Our target was a metalloendopeptidase from Hydra vulgaris, possibly just one domain of it, with this sequence: NKRELPSLWKNAAGQPRVPYVLNMSKGQDYSNVIIQSINMLNAHMKNYSCVKNPPVWVQKTNETDYVTFMTVPNDGCWSYVGKIGGSQQLNIGDGCEYTGIVLHEMLHAMGFIHEQSRCDRNTAVTIVYENIQTGIKK

We started from a minibinder of 63 residues: GRLTGLQAERRFKAYAAQGMSDDEIEDAIMRDAAEAEPGDNPNLLTMLELRIILQAFIREKNQ

This is the structural model for those sequences.
Amino acid sequence: NKRELPSLWKNAAGQPRVPYVLNMSKGQDYSNVIIQSINMLNAHMKNYSCVKNPPVWVQKTNETDYVTFMTVPNDGCWSYVGKIGGSQQLNIGDGCEYTGIVLHEMLHAMGFIHEQSRCDRNTAVTIVYENIQTGIKK
Amino acid sequence: GRLTGLQAERRFKAYAAQGMSDDEIEDAIMRDAAEAEPGDNPNLLTMLELRIILQAFIREKNQ
């Protein structure tokens, strides 16, 4: 039986969605590795067949809360932890353009600091947001 | 977790190039992270983050 995972990011219909845009105007165009990372994480999430309505990243349309991927050079790799409301930046500066780093920053934005539900043993683990200090850049 | 995302990615590629199975790769990297020197670098993955990232890498490799 499928289970619903909690999510900090929900659209107007209550679906767990993280809206995003890409803004490469401030530095190098790392859109290829960013899109690859988005596709990797979404594919992983969608293949949790025992999870009802898994959280996924979607291109922004008219949502007010969303992530802007930036590539500001010499500003490092970082994301706010969790949803801060409004546009929030996620930066992939020079030296950060690797899927492992981009995925890490995406997990920060989703608020992942505890166990995630796993399907392989018919076991669910609730993502726990207790003690998350939102708004901190990491 | 005591590996960065870049370290995890590099180790994943190295172990895959050696022909290790998916389970062997995941186990090896989780062990590497558990045995690594502790630190407070904000780029270090938690063990949960590492597992999620490894499973995403495995899924992409098998596409």

The site was a largely helical surface of the target, formed by the stretches from Gln36 to Asn47 and from Thr99 to His108, along with loop residues such as Tyr98, Ile113 and Glu115. The binder laid its third helix across this surface, while its first helix met the target around Thr99. Every structure and every change in binding you will meet here was computed, and none was measured. Each mutant was made from the best design so far, the incumbent, and compared with it.

The first mutant was I29V, in the binder's second helix, where Ile29 had no lasting contact with the target. So, I29V versus the incumbent: they were predicted to bind about the same. Val29 also stayed clear of the target, and losing a methyl group away from the interface apparently mattered little. The starting design stayed on.

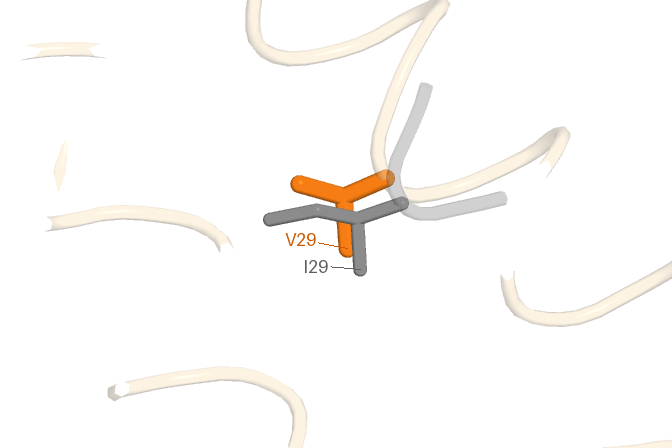
The I29V edit, with no target residue near enough to draw; in these close-ups the old side chain is gray, the new one orange and any target residues blue. Throughout, dashed lines are the polar contacts of just the one model drawn; the discussion ignores those that don't recur across predictions.

Next came E49L, in the third helix. The binder's Glu49 had hydrogen-bonded to the target's His104 and rested against Leu107. The predicted outcome was a severely destabilized complex. The mutant could not be placed reliably on the target, so there were no new contacts to read. Leucine can offer hydrophobic packing, but its side chain cannot hydrogen-bond, which suggested that the link to His104 was what mattered. Glu49 was kept.

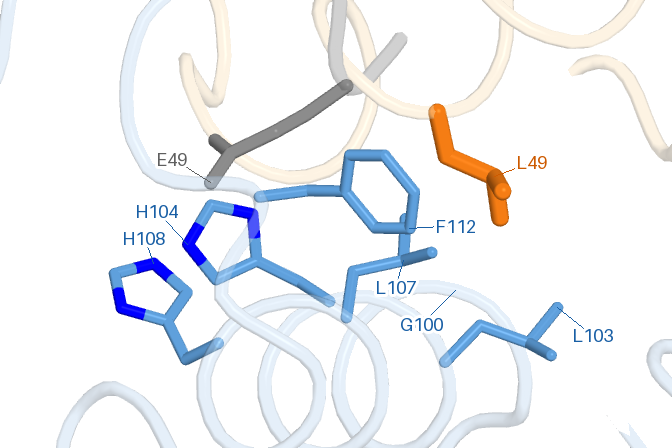
E49L, shown with target residues including His104, Leu107 and His108.

M30F took us back to the second helix, where Met30 made no regular contact with the target. With this edit, what we got was an improvement in predicted binding. Phe30 did not engage the target either, although the binder's Gln55 gained a hydrogen bond to the target's His44. The ring may have adjusted how the binder's helices sat together, but its contacts offered no direct explanation. This mutant became the incumbent.

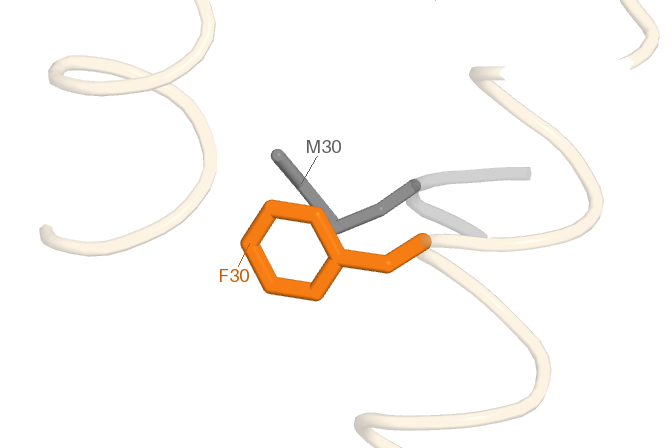
M30F, with no target residue close enough to be drawn.

Then came R59F, late in the third helix, where Arg59 lay against the target's Ala43, Asn47 and Tyr48. On evaluation, this binder was expected to bind more weakly than the incumbent. Phe59 kept Ala43 and Asn47 but not Tyr48. Elsewhere in the binder, Leu48 picked up the target's His114, while Gln55 lost its hydrogen bond to His44. A rigid ring perhaps fitted this setting less well than the flexible arginine, and the edit was set aside.

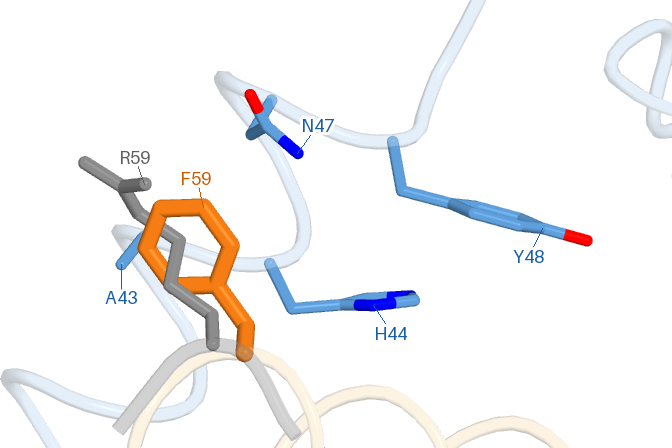
R59F beside the target's Ala43, His44, Asn47 and Tyr48.

The next mutant paired R2M with Q55N. The binder's Arg2 sat in a loop without steady target contact, and Gln55, in the third helix, both touched and hydrogen-bonded to the target's His44. Set against the incumbent, the mutant's predicted binding was judged worse. Met2 remained uninvolved, while Asn55 still touched His44 but made no hydrogen bond. Asparagine is a methylene shorter and may have lacked the reach, though the two edits were not tested apart. Neither was kept.

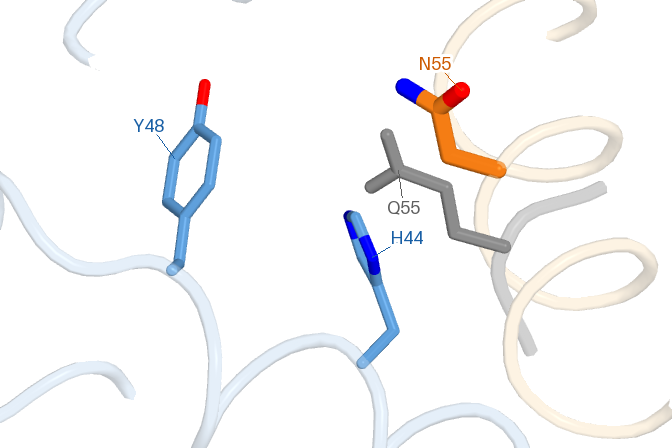
Q55N with the target's His44 and Tyr48.

E9V and N43T also came together. Glu9, in the binder's first helix, hydrogen-bonded to the backbone of the target's Thr99 and Gly100 and to the Thr99 side chain, while Asn43, in a binder loop, only grazed His104. So, this pair versus the incumbent: the mutant was predicted to bind far more weakly, and it was dropped. No trustworthy bound arrangement emerged. A carboxylate suits the exposed backbone amides at the start of a helix, and valine cannot stand in for it, so E9V was the likelier cause, though N43T could have contributed.

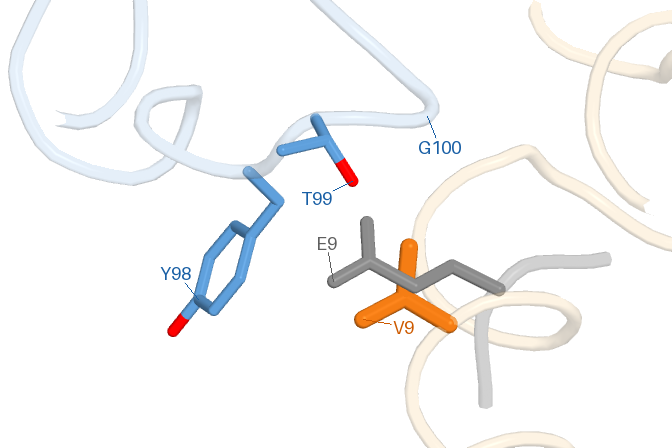
E9V next to the target's Tyr98, Thr99 and Gly100.

F57M changed a third-helix phenylalanine that leaned on the target's Met40 and Leu103. The edit left the modelled stability of the complex about unchanged. Met57 retained only Met40, but the binder's Glu9, Arg59 and Glu60 gained packing against the target's Thr99, His44 and Gln36, respectively. Those gains may have offset the loss. The incumbent kept Phe57.

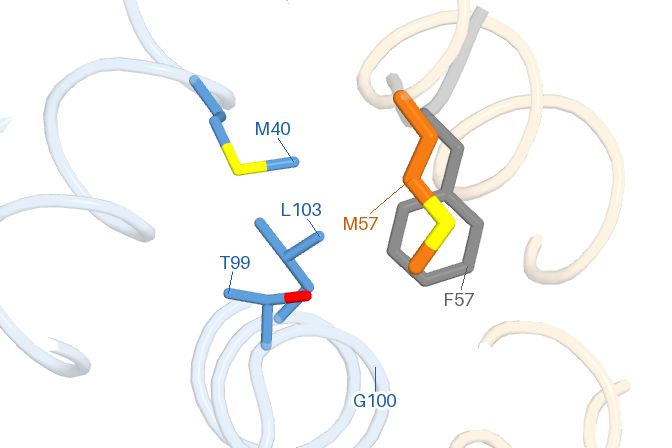
F57M among the target's Met40, Thr99, Gly100 and Leu103.

One turn along that helix was E60V. The binder's Glu60 had hydrogen-bonded to the target's Gln36 and touched Met40. Introducing valine brought a decline in predicted binding. Val60 still met Met40, but the bond to Gln36 was gone, so this position seemed to benefit from a longer side chain with a polar tip. Glu60 stayed.

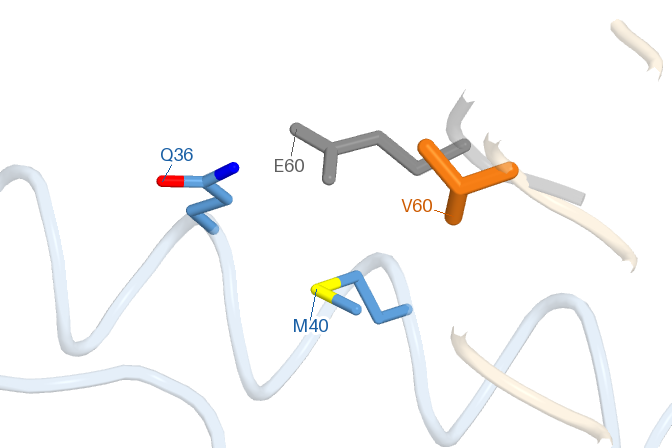
E60V with the target's Gln36 and Met40.

L6F and R59Y followed as a pair. Leu6, in the first helix, nestled against the target's Tyr98 and Ile101, and the binder's Arg59 against Ala43, Asn47 and Tyr48. When evaluated, this binder was predicted to hold the target less strongly than the incumbent. Phe6 kept the same partners, and Tyr59 lost Tyr48 but hydrogen-bonded to Asn47. The binder's Leu48 and Phe57 gained contact with the target's His114 and Gly100, while the hydrogen bond from Gln55 to His44 disappeared again. The losses may have outweighed the gains, but neither edit could be singled out, and both were discarded.

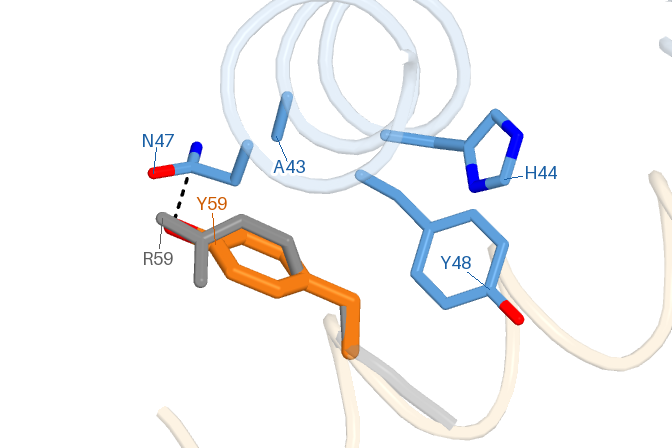
R59Y, from the mutant also carrying L6F, with the target's Ala43, His44, Asn47 and Tyr48.

R59Y then appeared with L44T. The binder's Leu44, in a loop, merely brushed the target's His104, and Arg59 had the same partners as before. Compared with the incumbent, this mutant's computed binding was judged worse. Yet Thr44 still brushed His104, and Tyr59 held on to Ala43, Asn47 and Tyr48, so the contacts did not explain the result. The incumbent still carried M30F alone.

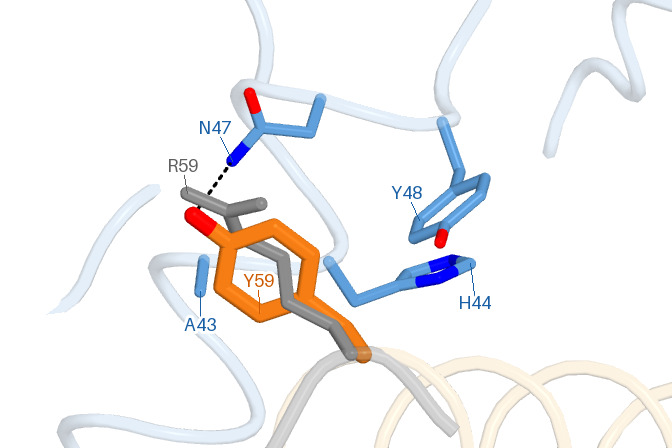
R59Y, from the mutant also carrying L44T, with the target's Ala43, His44, Asn47 and Tyr48.

Next was A56I, in the third helix, where Ala56 touched the target's Met40. So, A56I versus the incumbent: the mutant was predicted to bind far more tightly. Ile56 reached Met40, Leu41, His44 and Leu103, spanning both helical stretches of the site. The larger, branched side chain probably filled a mostly hydrophobic hollow that alanine had left open. The binder's Arg59 also gained packing with His44 and a hydrogen bond to Asn47, and its Leu48 met His114. Gln55 lost its hydrogen bond to His44, so that bond was evidently not indispensable. A56I joined M30F in the incumbent.

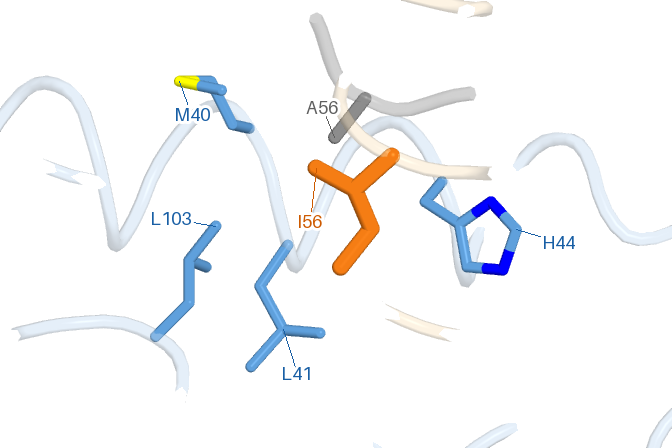
A56I among the target's Met40, Leu41, His44 and Leu103.

On that background came L48R with R59F. Leu48, early in the third helix, lay against the target's Ile113 and His114. The binder's Arg59 touched Ala43, His44 and Asn47, hydrogen-bonding to Asn47 and the Ala43 backbone. The predicted outcome was a more stable complex. Arg48 lay along Ile113 and Glu115 and formed a salt bridge with the target's Glu130. Phe59 preserved the packing without the hydrogen bonds, and the binder's Gln55 gained contact with the target's Arg118.

A positive charge near those target glutamates was a plausible reason, especially as R59F alone had fared worse. But that earlier mutant lacked Ile56, and L48R was never tried alone, so the credit stayed with the pair. Both edits were carried forward.

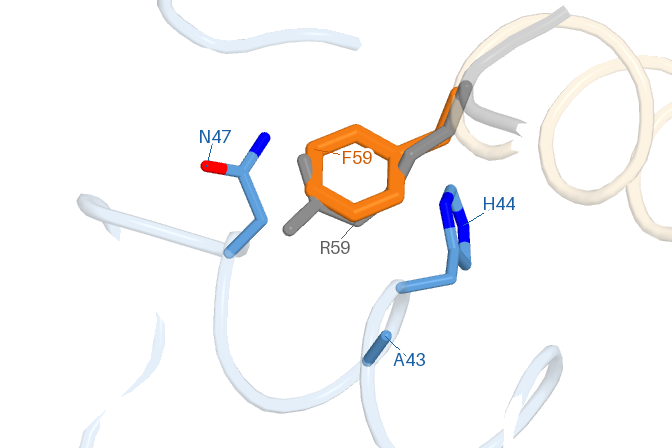
R59F, from the mutant also carrying L48R, with the target's Ala43, His44 and Asn47.

F59H then replaced the new phenylalanine, which rested on the target's Ala43, His44 and Asn47. What we got was no real shift in predicted binding. His59 kept those partners and added a hydrogen bond to the Ala43 backbone, perhaps making up for its smaller, more polar ring. Phe59 remained.

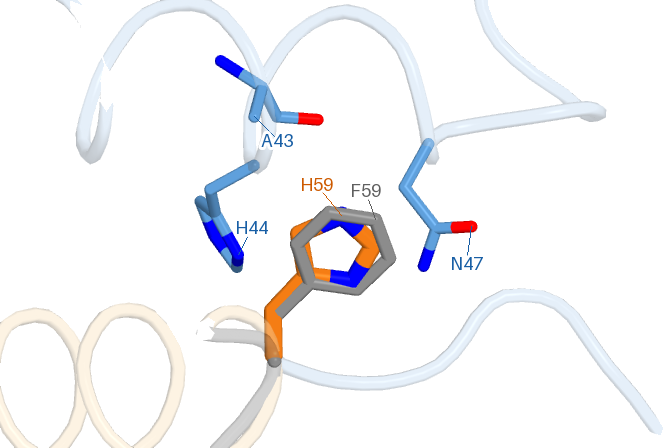
F59H beside the target's Ala43, His44 and Asn47.

R10F lay in the first helix, where Arg10 made only glancing contact with the target's Tyr98. On evaluation, this binder was expected to bind about as strongly as the incumbent. Phe10 found no steady partner, and the binder's Gln55 lost touch with the target's Arg118. Position 10 seemed peripheral, and the edit was not adopted.

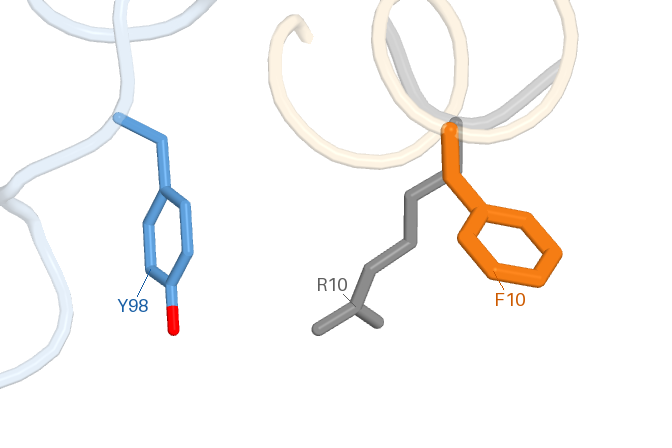
R10F with the target's Tyr98.

Next door, E9F replaced the glutamate that hydrogen-bonded to the target's Thr99 and Gly100. Against the incumbent, its predicted binding was judged far worse. Phe9 leaned on Tyr98 but made none of those hydrogen bonds, and the binder's Glu49 lost contact with the target's Leu107. This single edit suggested that aromatic packing was a poor substitute for the polar grip of Glu9, which was retained.

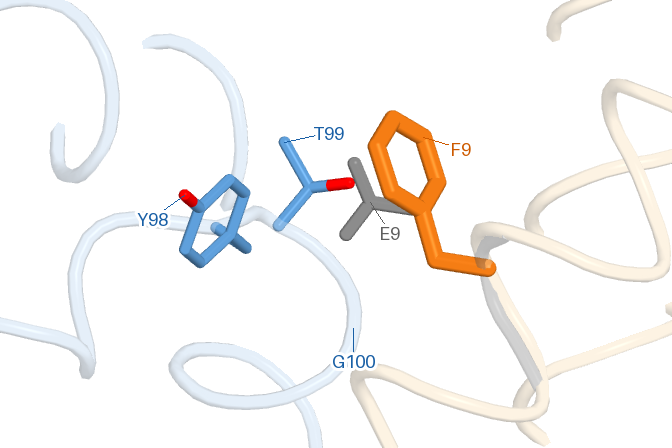
E9F next to the target's Tyr98, Thr99 and Gly100.

E9F was also combined with I53V. Glu9 had the hydrogen bonds just described, and Ile53, in the third helix, sat against the target's Leu103, His104 and Leu107. So, this pair versus the incumbent: the mutant was predicted to bind far more weakly. Its position on the target was too uncertain to interpret. Since E9F alone had caused a large decline, the effect of shortening Ile53 remained unknown. Neither edit was kept.

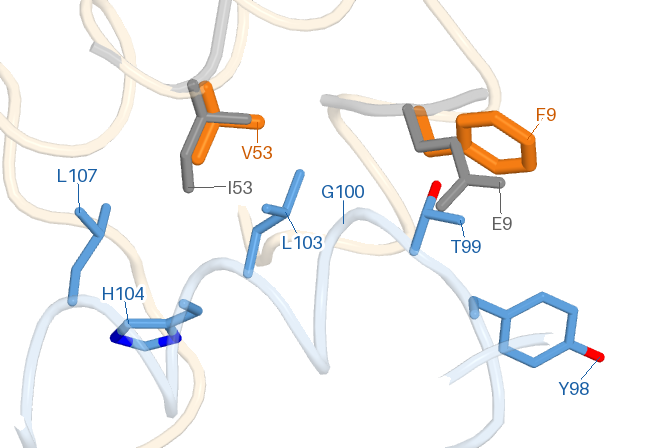
I53V and E9F with the target's Tyr98, Thr99, Gly100, Leu103, His104 and Leu107.

The best design overall therefore carried M30F, L48R, A56I and R59F. It was predicted to bind far better than the starting design, with a confidently modelled interface, and this was its sequence: GRLTGLQAERRFKAYAAQGMSDDEIEDAIFRDAAEAEPGDNPNLLTMRELRIILQIFIFEKNQ

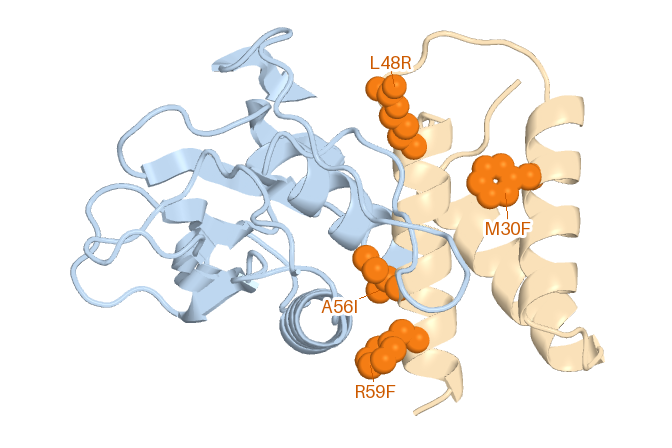
The whole final complex, with the target pale blue, the binder pale orange and the side chains that differ from the start as orange spheres.

So what did this target want from a binder? The predictions favored a hydrophobic center on the third helix, above all isoleucine at 56, reaching the target's Met40, Leu41, His44 and Leu103. The binder's Ile52, Ile53 and Phe57 packed alongside it, with methionine about as good at 57. Around that center they favored glutamates able to hydrogen-bond: at 9 for the target's Thr99 and Gly100, at 49 for His104, and at 60 near Gln36, although that last bond was absent from the final model. They also favored phenylalanine at 30, away from the interface, and arginine at 48, facing the target's Glu130, together with phenylalanine or histidine at 59.

What the predictions disfavored most was trading Glu9 or Glu49 for a hydrophobic residue. Valine at 60 was also costly, shortening Gln55 was suspect, and every mutant with an aromatic ring at 59 fared worse until Arg48 and Ile56 were present. Overall, they favored adding hydrophobic bulk where the target left room for it, while keeping the glutamates that met its polar groups.